The target is reactive intermediate/imine deaminase: MREIIYTPSAPNPIGPYSQAVKTNSFIYLSGQIPVDPQNGMLVEADIVLQTKQVFANIAAVLEAAGSSFSKVVKTTVFLTDMNNFTGMNELYASYFDQDDAPARSTIQVSALPLGSLVEIEVIAEI

The starting design is an 86-residue minibinder: DNEDLSFEEALAEFDELDLSEPLDELLDEVGEDELRDIEGRLRNGFLYIVATDDDGDRYVFIADADPNFVYLTRNSKLVKPARANR

Predicted structure:
Amino acid sequence: MREIIYTPSAPNPIGPYSQAVKTNSFIYLSGQIPVDPQNGMLVEADIVLQTKQVFANIAAVLEAAGSSFSKVVKTTVFLTDMNNFTGMNELYASYFDQDDAPARSTIQVSALPLGSLVEIEVIAEI
Amino acid sequence: DNEDLSFEEALAEFDELDLSEPLDELLDEVGEDELRDIEGRLRNGFLYIVATDDDGDRYVFIADADPNFVYLTRNSKLVKPARANR
């Protein structure tokens, strides 16, 4: 049975998707962009501030699903400019143990919603 | 939630997080006397200082109490972190 995850502490879905879907074994999070859930606005265009907000949003959804960063097994990082890899990665590194980090893909895309610099989607264990 | 802080107020907030030393290191490296319009911001729990220089470059000093870093960005891109000491 699938469980739909929702929290007001992460951005509300603005279309036909859920913040996360929980199955018997895994939690699948929608890609998180750096929107402030309190006002619905994108945070300032700064790779460090935006990456922090993305991780705050991921943290909120994981908590609502009963999971944590230590249970994340896969991440996918989308950047609009690969020159922002270092700034993203400095923040990213603080959320995962080096010896137990999830599998990761990082790719550059032409655009992200609302002009975001970064988007991250996550798969975690229960 | 959101509020603007004077530079002095922001310094006090960085001090409360034990981040004064890495912040001072970055301010010295950039040259605090070269910065204009220095003010603090508190946004959705994020504490940071914004400033510009005479060339119009924008600097942001971003607090991160875990793992005790201050990040410096220039024109939206990371320059470097500074870490609270050992």
């Amino acid at each position: 049975m699938r469980e739909i995850i929702y929290t007001p502490s992460a951005p509300n879905p603005i279309g036909p998707y859920s913040q996360a879907v929980k199955t018997n074994s895994f939690i699948y999070l929608s890609g998180q962009i750096p929107v402030d859930p309190q006002n619905g606005m994108l945070v300032e265009a700064d790779i460090v501030l935006q990456t922090k907000q993305v991780f705050a949003n991921i943290a909120a959804v994981l908590e609502a699903a009963g999971s944590s960063f230590s249970k994340v097994v896969k991440t996918t990082v989308f950047l609009t400019d690969m020159n922002n890899f270092t700034g993203m990665n400095e923040l990213y590194a603080s959320y995962f143990d080096q010896d137990d980090a999830p599998a990761r893909s990082t790719i550059q895309v032409s655009a992200l919603p609302l002009g975001s610099l970064v988007e991250i989607e996550v798969i975690a264990e229960i | 939630d959101n509020e603007d802080l004077s530079f002095e107020e922001a310094l006090a907030e960085f001090d409360e997080l034990d981040l004064s030393e890495p912040l001072d290191e970055l301010l010295d490296e950039v040259g605090e006397d070269e910065l204009r319009d220095i003010e603090g911001r508190l946004r959705n729990g994020f504490l940071y200082i914004v400033a510009t220089d005479d060339d119009g470059d924008r600097y942001v000093f971003i607090a991160d109490a875990d793992p005790n870093f201050v990040y410096l960005t220039r024109n939206s891109k990371l320059v470097k972190p500074a870490r609270a000491n050992r």

All structures and binding effects described here are computed predictions, not measurements.

What does D64N, in the binder's fourth strand, do to the starting design? It makes the design inferior by the score. D64 forms a salt bridge with target K52, whereas the asparagine variant cannot be placed on the target with confidence. Removing the charge plausibly costs this design an anchor. The starting sequence remains the template, the best design so far, on which each step builds.

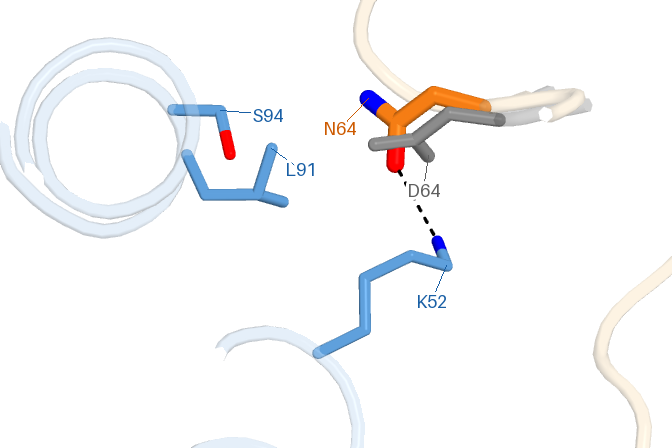
D64N is shown with the old side chain in gray, the new one in orange, and target K52, L91 and S94 in blue. Only one of the repeated predictions is pictured each time, with dashes for its possible hydrogen bonds; the text follows the consensus of the predictions, so the two can differ.

How does P81V, in the sixth strand, fare? It is far superior by the score and becomes the template. Proline only grazes target E90, while valine packs against it, although binder S76 loses a hydrogen bond to the backbone of target A45. Valine suits a strand and restores the backbone NH that proline lacks, so both packing and strand geometry may contribute.

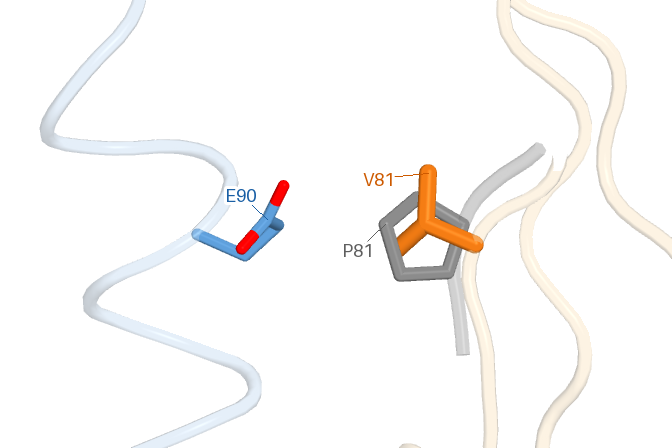
P81V is shown beside target E90.

What follows from the loop substitution N44R? By the score, the variant is inferior to the template. N44 rests against target D36 and hydrogen-bonds to target Q53, but arginine merely brushes target S9 and Q38. The short amide seems to fit a polar site that the longer side chain overshoots, and N44 stays.

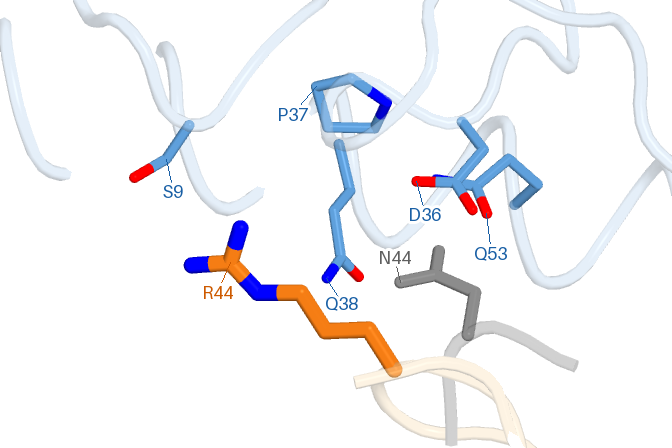
N44R is shown with target S9, D36, P37, Q38 and Q53.

What about A63K/S76G, in the fourth strand and a loop? The pair is inferior by the score and is dropped. Binder position 63 hardly meets target K52 in either form, and glycine keeps serine's backbone hydrogen bond to target I47. Elsewhere, binder N44 gains a hydrogen bond to target Q38, while binder F46 and Y71 lose their packing against target L49 and E90, respectively. This step alone cannot say which substitution is responsible.

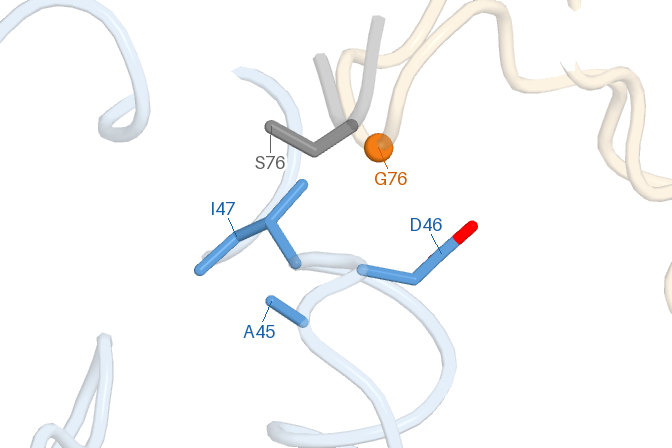
S76G is shown with target A45, D46 and I47.

How does the design respond to K77D, in the sixth strand? The result is far inferior by the score, so lysine stays. K77 forms a salt bridge with target D81 and lies against target N83, whereas aspartate only skims target N84. Binder F46 also comes off target L49, though binder S76 gains a hydrogen bond to the backbone of target I47. The likely cause is the charge reversal, which turns attraction to D81 into repulsion.

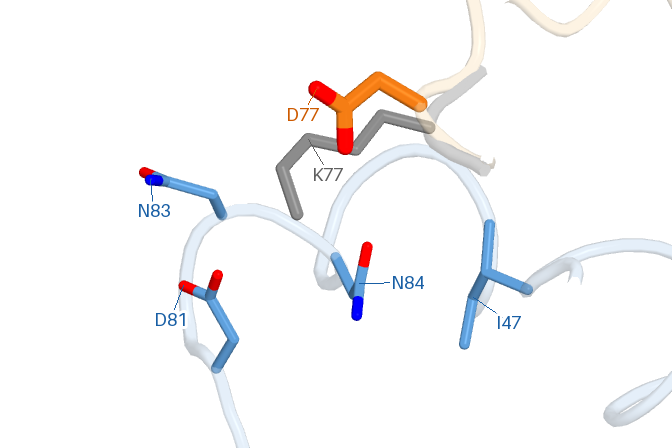
K77D is shown with target I47, D81, N83 and N84.

Where does Y71H, in the fifth strand, rank? The score rates it inferior, and the template stands. Tyrosine covers target V48, E90 and L91, but histidine reaches only V48 and L91. A smaller, more polar ring is probably a poorer match for this largely hydrophobic patch.

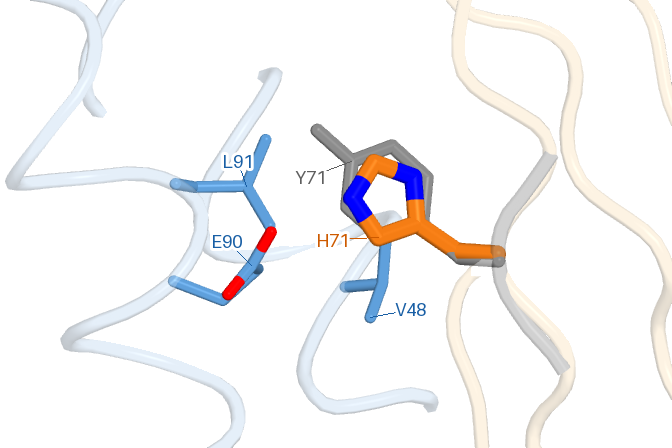
Y71H is shown against target V48, E90 and L91.

What comes of R41S/Y48I, in the second and third strands? This variant is far inferior by the score and is set aside. Neither residue at binder position 41 holds a steady target contact. Isoleucine keeps Y48's packing against target L49 but cannot make its hydrogen bond to target E44. Binder R43 now pairs with E44 and binder Y71 meets target K52, while binder N44 and F46 lose packing against target D36 and Q53. Removing the tyrosine is a plausible cause, but the two substitutions are not separated.

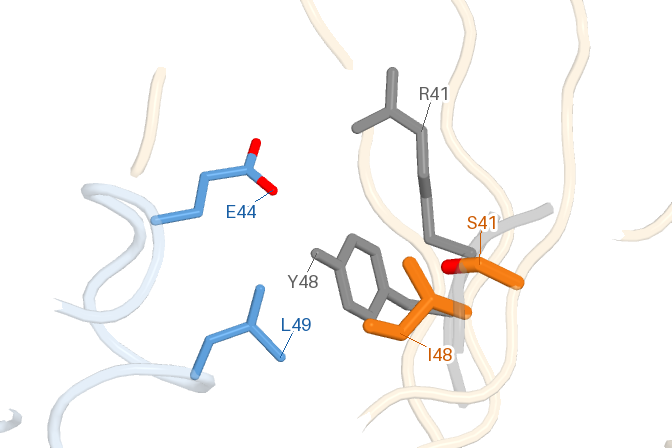
R41S/Y48I is shown with target E44 and L49.

And Y48R/S76D, in the third strand and a loop? It too is far inferior by the score, leaving the template as it is. In the template, Y48 engages target E44 and L49, and S76 bonds to target I47 through the backbone. The variant has no reliable bound arrangement, so contacts cannot divide the blame.

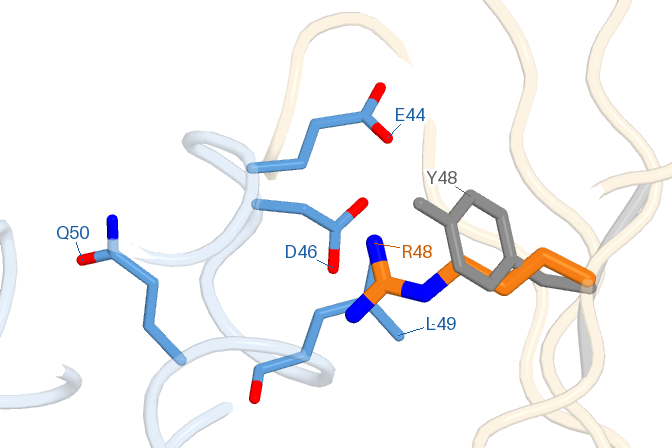
Y48R is laid onto the earlier design's pose, with target E44, D46, L49 and Q50.

What is the effect of F69W, in the fifth strand? The two designs are about level by the score, and F69 is kept. Either ring only grazes target E90, and binder Y71 loses its packing against that residue. Extra aromatic bulk apparently finds little use beside this acidic side chain.

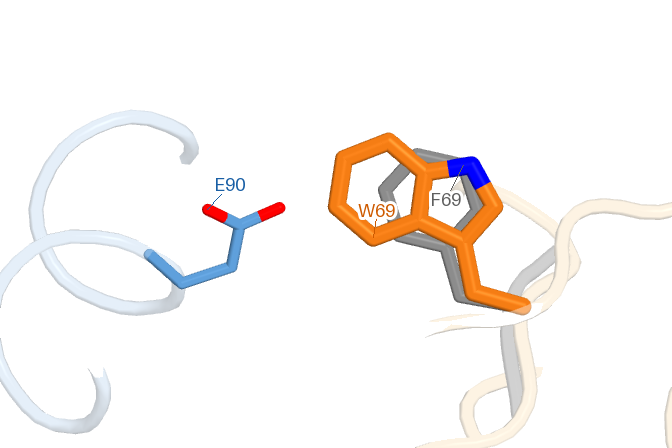
F69W is shown next to target E90.

How does N2L, in the binder's N-terminal loop, compare? It roughly ties with the template by the score and is not adopted. Asparagine and leucine both make only glancing contact with target N39, which suggests that the position is too peripheral for its polarity to matter.

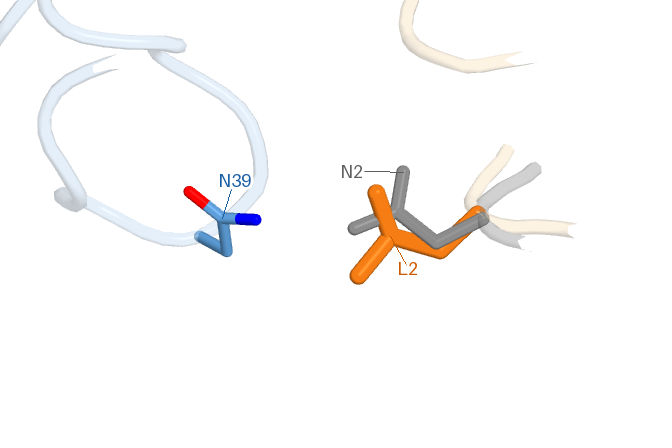
N2L is shown near target N39.

What happens with Y48K, in the third strand? By the score it is far inferior, and tyrosine is retained. Y48 hydrogen-bonds to target E44 and packs against target L49, while the lysine variant yields no trustworthy complex. Lysine might be expected to pair with E44, yet this single substitution is enough for a large loss. Along with the isoleucine and arginine variants, it suggests that neither positive charge nor aliphatic bulk replaces the aromatic ring.

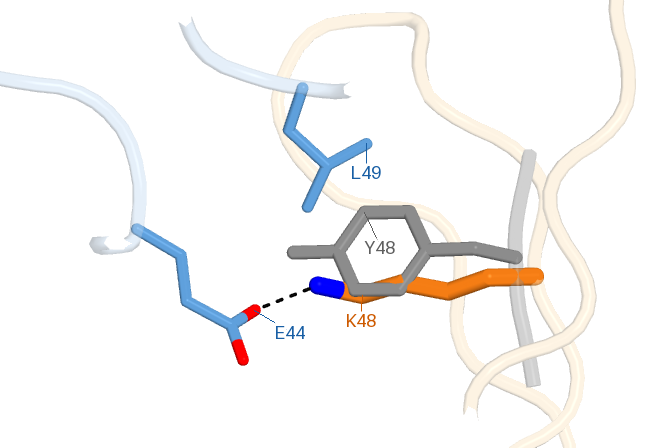
Y48K is shown with target E44 and L49.

What does D1T do at the binder's N-terminus? The score is essentially unchanged, and the template stays. Aspartate brushes target Q38, and threonine has no lasting contact. Binder Y71 again loses its packing against target E90 at no evident cost, so that contact alone probably does not explain the Y71H result.

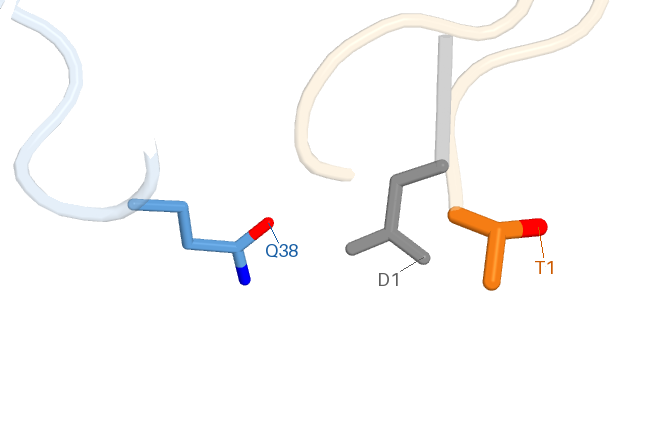
D1T is shown near target Q38.

How does F46Y, in the third strand, turn out? It is about equal to the template by the score and is not carried forward. Phenylalanine packs against target L49, K52 and Q53. Tyrosine gives up L49 but adds hydrogen bonds to the side chain and backbone of Q53. These may only offset the lost packing and the cost of taking a hydroxyl out of water.

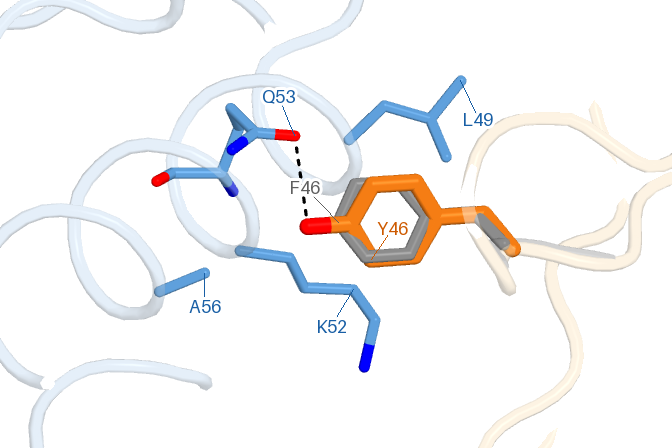
F46Y is shown with target L49, K52, Q53 and A56.

What does the loop substitution S76G do alone? It proves superior by the score and joins P81V in the template. The backbone hydrogen bond to target I47 persists. Binder N44 gains a hydrogen bond to target Q38, and binder P67 and L78 settle against target S94 and V48. Meanwhile binder F46 leaves target L49, and binder Y48 loses its hydrogen bond to target E44, which therefore seems dispensable. Glycine's flexibility may let the interface reseat. In hindsight, A63K appears to be the liability in A63K/S76G, by itself or in combination.

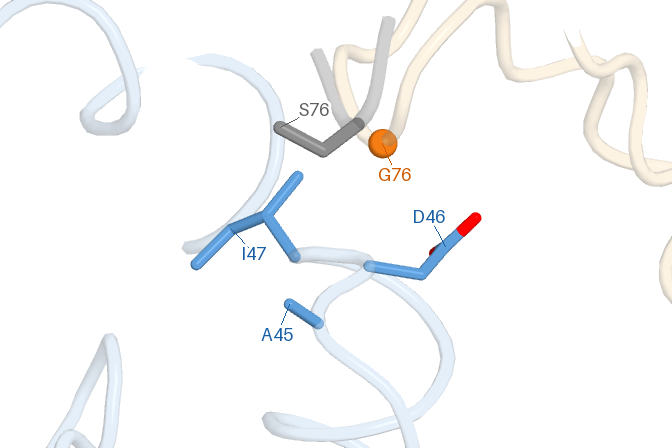
S76G is shown beside target A45, D46 and I47.

How does F46Y fare on this new template? Here it is inferior by the score, so F46 remains. Phenylalanine lies against target K52 and Q53, whereas tyrosine engages only K52, through packing and a hydrogen bond to its backbone. Binder N44 loses its contacts with target D36 and Q38, and binder L78 comes off target V48. The hydroxyl brings no net benefit on either template, and here it may shift the surrounding interface.

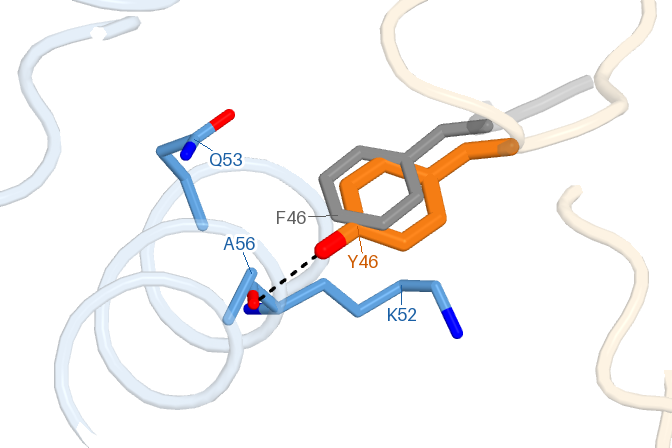
F46Y is shown with target K52, Q53 and A56.

What results from F69K/K77R, in the fifth and sixth strands? The pair is superior by the score and enters the template. F69 has no stable target contact, but K69 forms a salt bridge with target E90, as binder R83 now does too. R77 keeps lysine's salt bridge to target D81 while giving up its contacts with target N84. Also lost are binder D64's salt bridge to target K52 and the packing of binder N44 and P67 against target D36 and S94. Better charge matching may outweigh these losses, though neither substitution is tested alone.

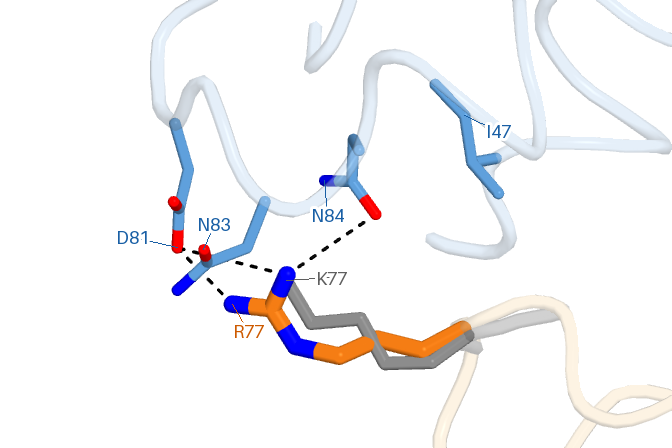
K77R is shown with target I47, D81, N83 and N84.

The best design overall carries F69K/S76G/K77R/P81V, has a confidently predicted interface, and is far superior to the start by the score: DNEDLSFEEALAEFDELDLSEPLDELLDEVGEDELRDIEGRLRNGFLYIVATDDDGDRYVFIADADPNKVYLTRNGRLVKVARANR

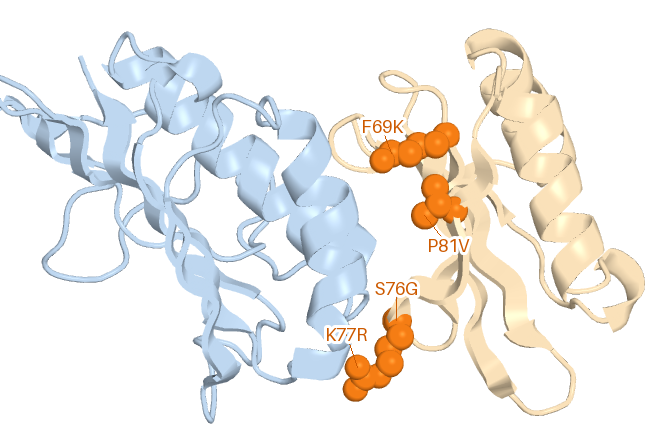
The whole final complex is shown with the target in pale blue, the binder in pale orange, and side chains that differ from the start as orange spheres.

The predictions favor a binder that lays hydrophobic strand residues across the target's helices. Binder F46, Y48, I62, Y71 and L78 cover the surface around target V48, L49, K52, G87 and L91, with tyrosine preferred at 48 and 71, and binder V81 adds packing against target E90. Hydrogen bonds come from small residues: binder N44 to target D36, Q38 and Q53, binder T73 to target D46, and the backbone of binder G76 to target I47.

Around this core, they favor positive charges facing the target's acids: binder R58 to target E44, R77 to target D81, and K69 and R83 to target E90. In the binder, they argue against replacing Y48, and against an acid at 77, proline at 81, arginine at 44, histidine at 71, tyrosine at 46 and probably lysine at 63. Aspartate is preferred to asparagine at 64 in the starting design, although its salt bridge is absent from the final model.